Engineer: The starting design is a nanobody against a bacterial carrier domain-containing protein.

The target sequence is: MDDIYSNLLIIFSKVLKDENIELLPETTADDINGWDSLTNIRILVTIESEFNIKFNADEVSELKNIGELVENIKNKLN

The starting nanobody is: QVQLVESGGGLVQVGGSLRLSCVVSGSVSSFYPMGWYRQAPGKRREMVADITSGGLTLYAGSVKGRFTISRDNAKKTSYLQMNNVKPEDTGVYYCRLRSLASYWGQGTQVTVSS

Here is the predicted structure of the unmutated complex.
Amino acid sequence: MDDIYSNLLIIFSKVLKDENIELLPETTADDINGWDSLTNIRILVTIESEFNIKFNADEVSELKNIGELVENIKNKLN
Amino acid sequence: QVQLVESGGGLVQVGGSLRLSCVVSGSVSSFYPMGWYRQAPGKRREMVADITSGGLTLYAGSVKGRFTISRDNAKKTSYLQMNNVKPEDTGVYYCRLRSLASYWGQGTQVTVSS
Repeated sequence: MDDIYSNLLIIFSKVLKDENIELLPETTADDINGWDSLTNIRILVTIESEFNIKFNADEVSELKNIGELVENIKNKLN
Repeated sequence: QVQLVESGGGLVQVGGSLRLSCVVSGSVSSFYPMGWYRQAPGKRREMVADITSGGLTLYAGSVKGRFTISRDNAKKTSYLQMNNVKPEDTGVYYCRLRSLASYWGQGTQVTVSS
């Protein structure tokens, strides 16, 4: 879990061009500057490539925060 | 216990090349990102490069295009290839394992001379 968060931090920092991002389980898009509908697509595609996983639209639309995103990633890596 | 050991530092001429290595030992996941940081005398430690477990790289603007970070997950090793070095690259270079605890190496000195 900790290693997934650590990789996500680098992904978000790269895509959003922001070195000051903090990712906590309760963190939402409203908490992170520059995370909009366009950058969300770029983040998800980058995550898919990084972890070699695929998201479907139903899964993504149900995710409320970073904690749910991390749990979804963890489940796909198993 | 987790240990990070840097090697490859030394004296290098302006415009030259140097390759740093960092080996991680101990019971720790190879899934963590790794990074390189540097500190010049009287300055704050600054990020040089990060690499995710899957190979995504992030560089400081001052080194982009000149330095390349890579990793060998089987060997638990990160490499920093430093090309076209400049006097401002002088400093102590630290390897980092990017867990919440943040493990650091002891540092290796790089000195760029004219």

How does it sit?

Analyst: Every structure and every change in binding here comes from computation, not measurement. Numbering runs sequentially along each chain, without an antibody scheme. The binder meets a mostly helical face. Its Phe31, Tyr32 and Pro33 in CDR1 cover the target's Asp2, Asp3, Ser6, Asn7 and Ile10. CDR2 reaches the target's Asn7, Ile10, Ile11, Lys14 and Glu50, while the CDR3 backbone hydrogen-bonds to Asp2 and Ser6.

Engineer: The first step pairs P33I with L58I. The binder's Pro33 rests on the target's Ser6, Asn7 and Ile10, and Leu58 in CDR2 on Lys14. Does this strengthen binding?

Analyst: No, predicted binding gets much weaker, and no reliable pose emerges. Both replacements branch close to the backbone and may fit poorly, but their effects can't be separated.

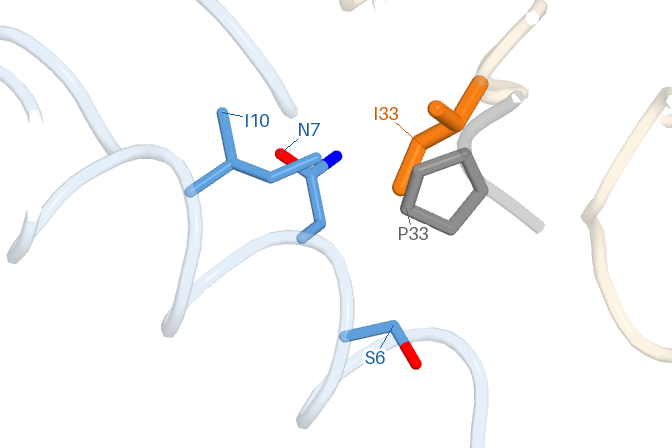
P33I beside the target's Ser6, Asn7 and Ile10, with the old side chain gray, the new one orange and target residues blue. In every panel, a dashed line is a polar contact in that particular model; some don't hold up in repeat predictions, and the text doesn't count them.

Engineer: Next are Y32L and D50R. The binder's Tyr32 hydrogen-bonds to the target's Asp2 and lies against Asp2 and Asp3, while its Asp50 touches Ile10. Can this variant out-bind the incumbent, our best design so far?

Analyst: No, it is predicted to fall far short, with no trustworthy placement. Losing the aromatic ring could be responsible, as could crowding Ile10 with a long arginine.

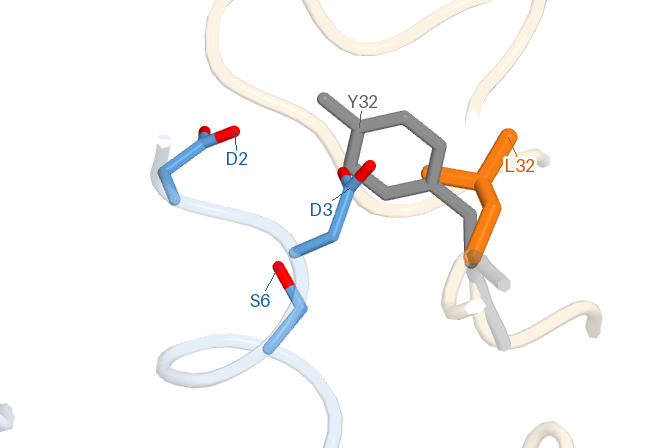
Y32L with the target's Asp2, Asp3 and Ser6.

Engineer: Take F31E, P33R and T52L. Phe31 touches the target's Asp3, Phe51 and Leu77, and its backbone bonds to Asn7. Pro33 covers Ser6, Asn7 and Ile10, and Thr52 contacts Ile10 and hydrogen-bonds to Glu50. Could these weaken the interaction?

Analyst: Yes, they likely weaken it greatly, and the pose becomes uncertain. An acid near Asp3, a bulky replacement for proline and a lost hydroxyl are all plausible causes.

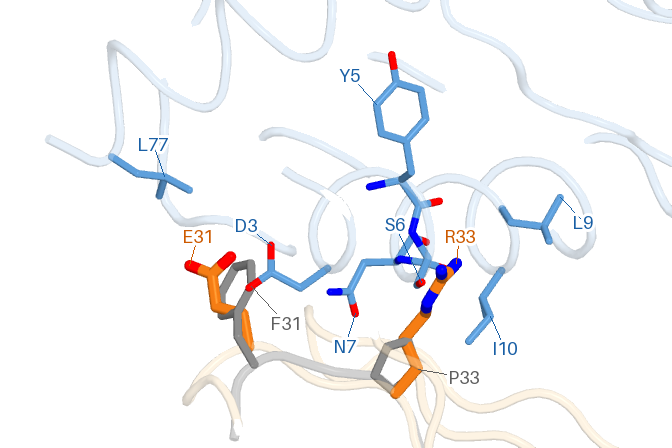
F31E and P33R overlaid on the incumbent's pose, near the target's Asp3, Ser6, Asn7 and Ile10.

Engineer: Now L58M with L100G. Leu58 leans on the target's Lys14, and Leu100 in CDR3 meets Asp2 through both packing and a backbone hydrogen bond. What is the expected outcome?

Analyst: Likely improved, so this becomes the incumbent. Met58 reaches the target's Ser13 and Glu19 as well as Lys14. Gly100 keeps the backbone bond, and the binder's Arg98 gains contact with Ile10. Flexible methionine may follow the surface better, or glycine may let CDR3 settle; neither is tested alone.

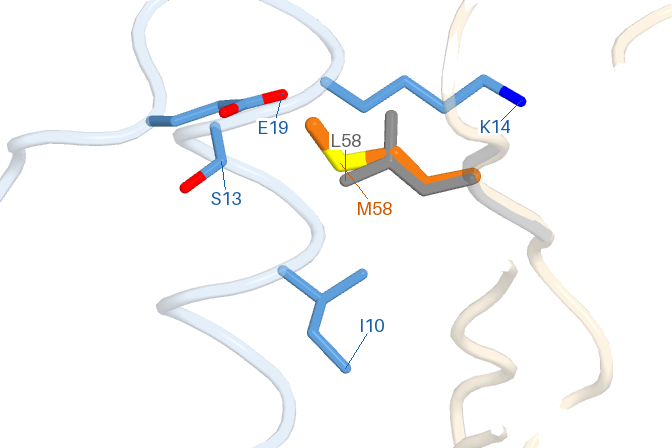
L58M among the target's Ile10, Ser13, Lys14 and Glu19.

Engineer: Gly54 in CDR2 hydrogen-bonds to the target's Glu50 through its backbone. Is G54H worth pursuing?

Analyst: Not for binding, which is predicted to be essentially unchanged, so Gly54 stays. Histidine keeps that bond and adds packing and hydrogen bonds with Glu50. However, the binder's Tyr32 loses its bond to Asp2, and Ser53 loses one to Glu50. The gains and losses may cancel.

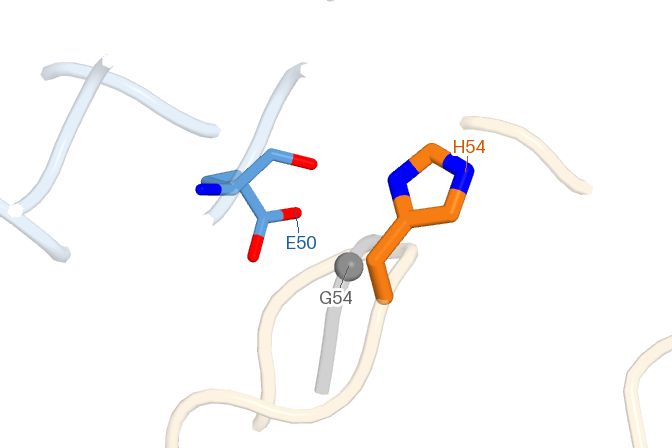
G54H next to the target's Glu50.

Engineer: P33V comes alone, at the proline that sits on the target's Ser6, Asn7 and Ile10. Does it strengthen binding?

Analyst: No, computed binding drops sharply, and there is no dependable pose. Valine is similar in size and also nonpolar, so proline probably contributes something more specific: the shape of its ring, or its restraint on the CDR1 backbone.

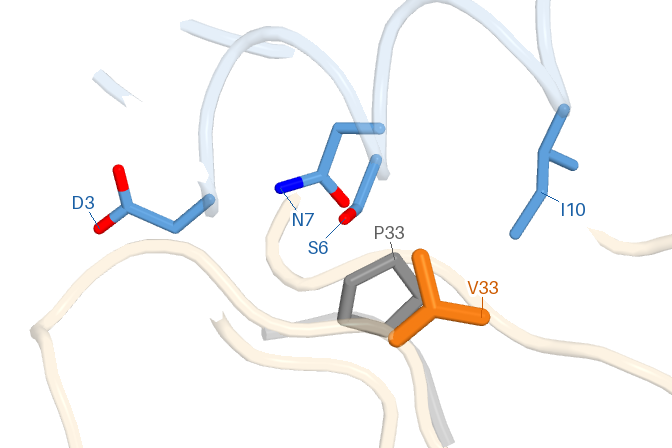
P33V superimposed on the incumbent's pose, with the target's Ser6, Asn7 and Ile10.

Engineer: In the incumbent, Phe31 touches the target's Asp3 and has its backbone bond to Asn7. Can F31L come out ahead?

Analyst: Yes, the prediction says it can, and Leu31 is carried forward. It makes the same contacts, while the binder's Ser53 loses a backbone bond to Glu50. That doesn't explain the gain, though it suggests the aromatic ring is dispensable.

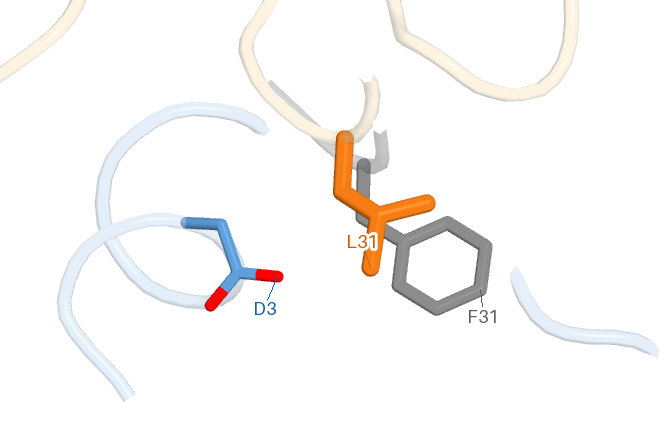
F31L beside the target's Asp3.

Engineer: Ser99 in CDR3 only grazes the target's Asp2. Could S99A weaken the interaction?

Analyst: Unlikely; predicted binding stays similar, and the incumbent stands. Alanine has no consistent contact with the target, and the binder's Arg98 slips off Ile10. The serine hydroxyl appears to contribute little.

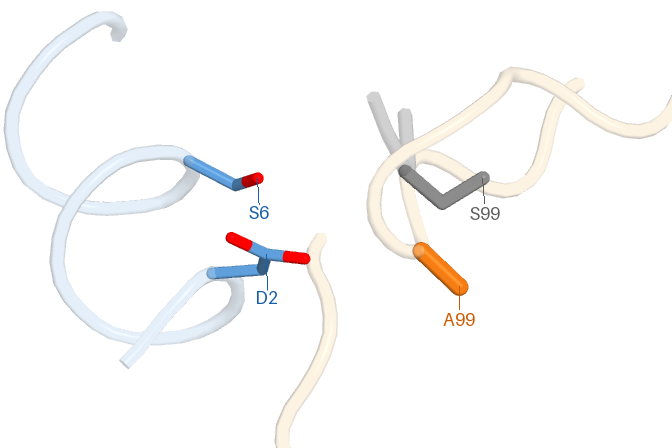
S99A near the target's Asp2 and Ser6.

Engineer: The next step combines D50T, T57Y and G100K. The binder's Asp50 touches the target's Ile10, while the backbones of Thr57 and Gly100 bond to Lys14 and Asp2, respectively. What should we expect?

Analyst: Binding is likely to be severely impaired, with no settled arrangement. Backbone bonds can survive a side-chain swap, but only if the loop holds its shape. Any of the three mutations might disturb the fit.

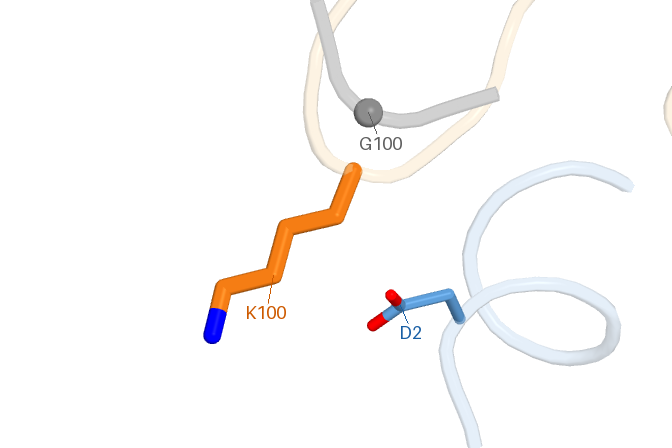
G100K with the target's Asp2.

Engineer: Leu31 lies against the target's Asp3 and bonds to Asn7 through its backbone. Is L31E worth pursuing?

Analyst: No, it is predicted to bind far worse, without a credible pose. Glutamate would bring a negative charge up to Asp3, with Asp2 next door, so repulsion is the likely reason. It may also have contributed to the earlier loss involving F31E.

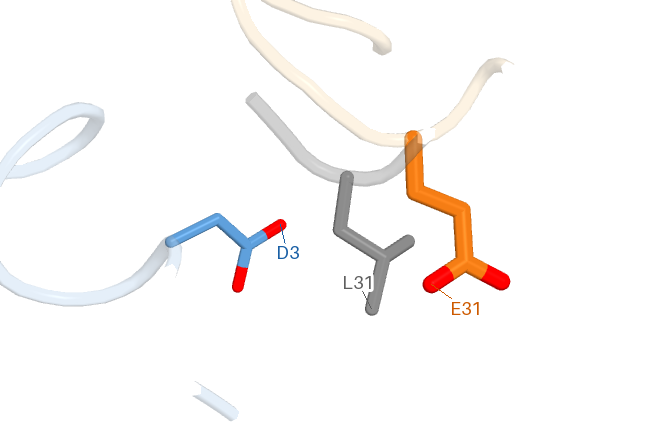
L31E close to the target's Asp3.

Engineer: Back at Gly54, with its backbone bond to the target's Glu50, does G54D strengthen binding?

Analyst: No, modelled binding is much weaker, and the binder can't be placed reliably. The larger histidine is tolerated here, so bulk is an unlikely explanation. More probably, aspartate and Glu50 repel each other.

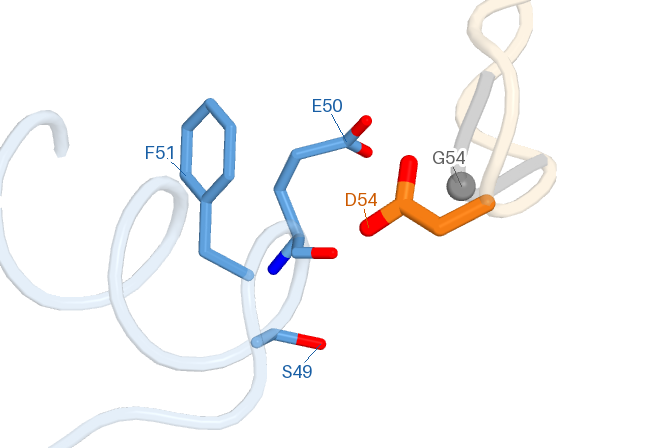
G54D laid over the incumbent's pose, beside the target's Ser49, Glu50 and Phe51.

Engineer: Consider L31W, Y32K and G100N. Leu31 contacts the target's Asp3 and Asn7, Tyr32 covers Asp2 and Asp3, and Gly100 has its backbone bond to Asp2. Can this variant beat the incumbent?

Analyst: No, it falls well short in the prediction and has no convincing pose. Lysine might seem suited to two aspartates, but any charge benefit doesn't rescue this combination. Tryptophan's bulk, the missing tyrosine ring or a less flexible CDR3 could each be at fault.

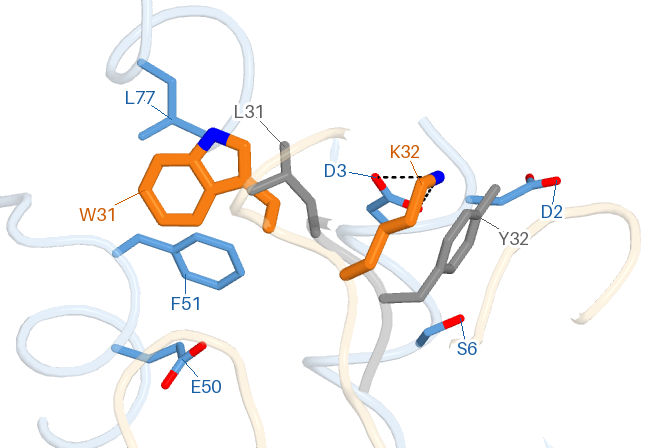
L31W and Y32K with the target's Asp2, Asp3, Phe51 and Leu77.

Engineer: S99K replaces the serine that just brushes the target's Asp2. Could it weaken the interaction?

Analyst: Unlikely; it is expected to strengthen it, and Lys99 joins the incumbent. Lysine also only brushes Asp2, so direct contacts don't account for the gain. Longer-range attraction to the acidic Asp2 and Asp3 is plausible, and fits with neutral alanine making no difference.

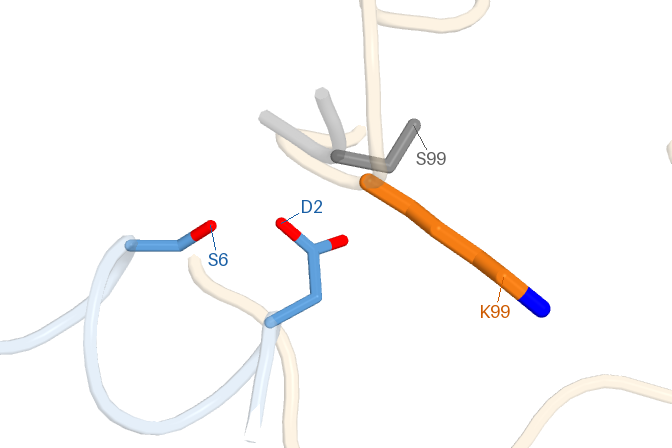
S99K near the target's Asp2 and Ser6.

Engineer: Now L31S, L56V and R98H. Leu31 meets the target's Asp3 and Asn7, Leu56 in CDR2 rests on Ile11, Lys14 and Thr46, and Arg98 bonds to Ser6 through its backbone. What is the expected outcome?

Analyst: Likely improved, and all three are carried forward. Ser31 keeps the old contacts and adds a hydrogen bond to Asp3. Val56 gives up Ile11 but keeps Lys14 and Thr46. His98 retains the Ser6 bond and packs against Ile10, and the binder's Thr52 now touches Asn7. Smaller side chains may allow a closer fit, but no single mutation can take the credit.

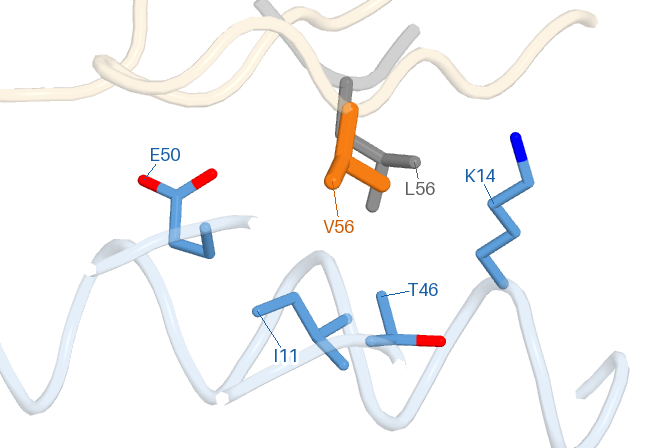
L56V among the target's Ile11, Lys14, Thr46 and Glu50.

Engineer: Ser31 packs against and hydrogen-bonds to the target's Asp3, and its backbone bonds to Asn7. Is S31T worth pursuing?

Analyst: Not for binding; the prediction is about level, so Ser31 remains. Threonine reproduces all of those contacts. The shared hydroxyl seems to serve equally well, with the extra methyl adding little.

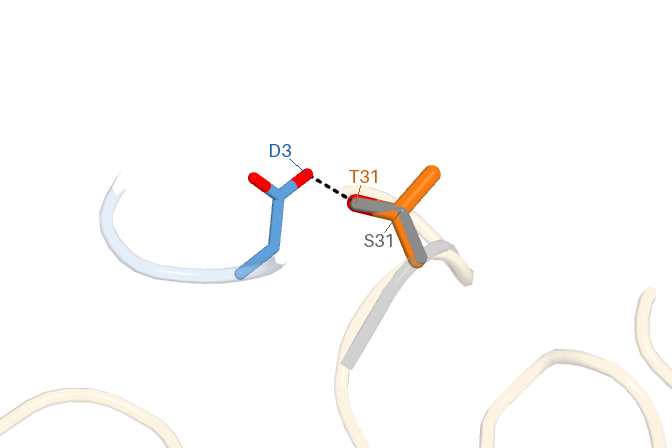
S31T beside the target's Asp3.

Engineer: Here P33G comes with V56P. Pro33 sits on the target's Ser6, Asn7 and Ile10, and Val56 on Lys14 and Thr46. Does the pair strengthen binding?

Analyst: No, predicted binding is far weaker, with no clear docking position. Glycine removes the ring and loosens CDR1, while proline may distort CDR2. The P33V result makes position 33 a suspect, without clearing position 56.

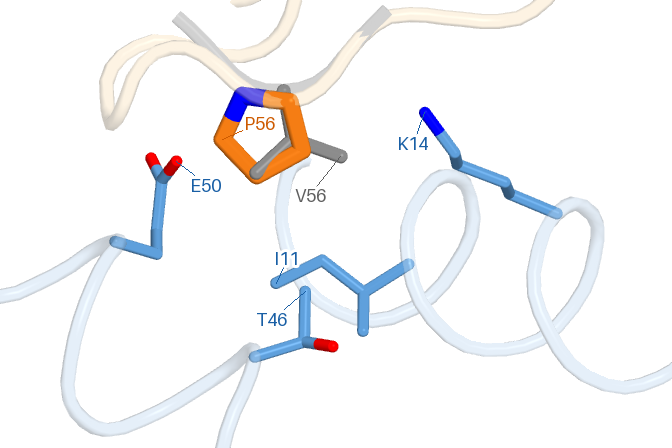
V56P overlaid on the incumbent's pose, with the target's Ile11, Lys14, Thr46 and Glu50.

Engineer: Next come S31D, G55N and G100L. Ser31 bonds to the target's Asp3 and Asn7, Gly55 in CDR2 skims Glu50, and Gly100 bonds to Asp2. Can this variant out-bind the incumbent?

Analyst: No, it is computed to trail by a wide margin, and its pose is unreliable. Leu100 is compatible with the starting pose, so suspicion falls more on an acid facing Asp3, as with L31E. Asn55 could contribute too.

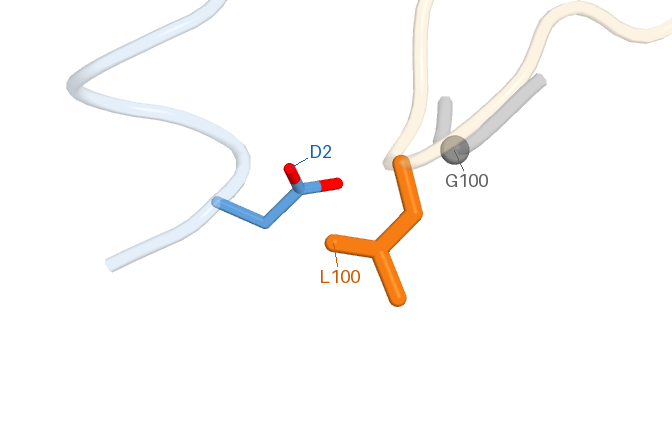
G100L superimposed on the incumbent's pose, near the target's Asp2.

Engineer: Tyr32 lies across the target's Asp2 and Asp3. Could Y32F weaken the interaction?

Analyst: Unlikely; it is expected to stay similar, and Tyr32 is kept. Phenylalanine covers the same two residues. The tyrosine has no hydrogen bond to Asp2 in this incumbent, so the ring probably does the work.

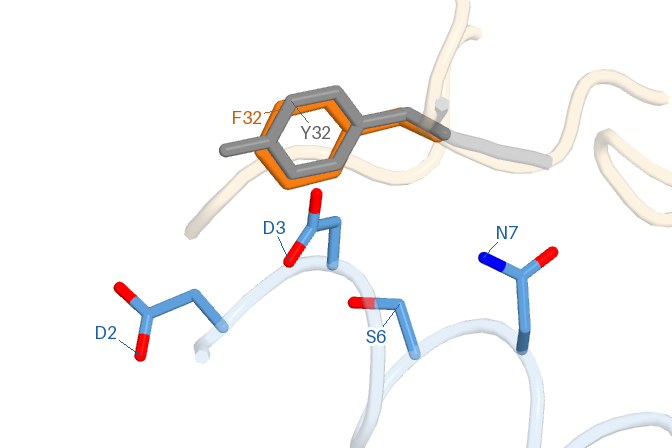
Y32F with the target's Asp2, Asp3, Ser6 and Asn7.

Engineer: Take S31R, P33S and G54L. Ser31 bonds to the target's Asp3 and Asn7, Pro33 covers Ser6, Asn7 and Ile10, and the Gly54 backbone bonds to Glu50. What should we expect?

Analyst: Likely a heavy loss of binding, with no dependable pose. Arginine could in principle pair with Asp3, but Pro33 is gone again, and leucine offers Glu50 no polar partner. Their separate effects are unknown.

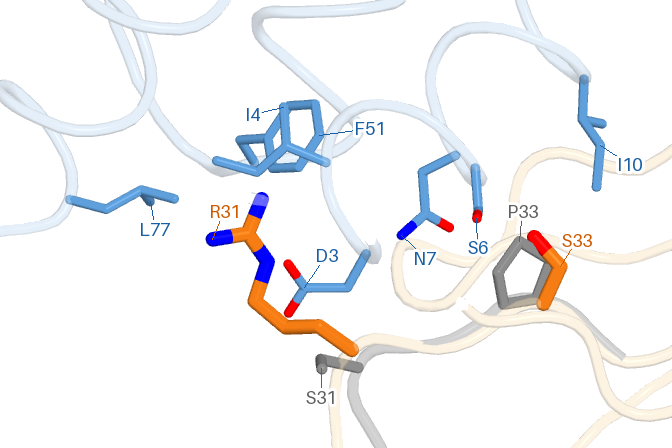
P33S and S31R laid over the incumbent's pose, near the target's Asp3, Ser6, Asn7 and Ile10.

Engineer: Which design comes out best overall?

Analyst: The incumbent formed by L31S, L56V and R98H. Relative to the start, it carries F31S, L56V, L58M, R98H, S99K and L100G. It is predicted to bind far better, with a confidently modelled interface.

Its sequence is: QVQLVESGGGLVQVGGSLRLSCVVSGSVSSSYPMGWYRQAPGKRREMVADITSGGVTMYAGSVKGRFTISRDNAKKTSYLQMNNVKPEDTGVYYCRLHKGASYWGQGTQVTVSS

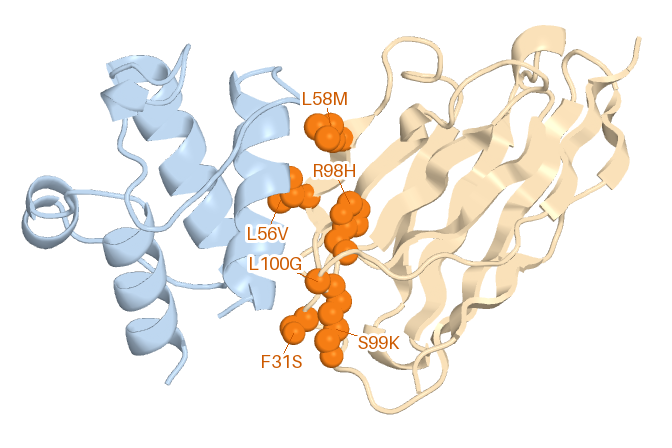
The final complex, with the target pale blue, the binder pale orange and side chains that differ from the start as orange spheres.

Engineer: What does this target want from a binder?

Analyst: The predictions favor a close fit around the target's Ser6, Asn7 and Ile10. The binder's Pro33 is central, and Asp50, Thr52 and His98 also meet Ile10. Thr52 and Ser53 supply hydroxyls for Glu50, with Ser53 also bonding to Asn7. Backbone hydrogen bonds from positions 31, 53, 54, 57, 98 and 100 run across the interface, so loop shape probably matters as much as side chains.

Toward the target's Asp2 and Asp3, the favored residues are serine or threonine at 31, an aromatic ring at 32 and lysine at 99. Nonpolar Val56 and Met58 flank the target's Lys14, although they, like His98 and Gly100, are supported only in combination.

The predictions argue most clearly against replacing Pro33, since every variant without it fares far worse, and against acids at 31 or 54, which face the target's Asp3 and Glu50. Extra contacts alone, as His54 shows, need not improve predicted binding.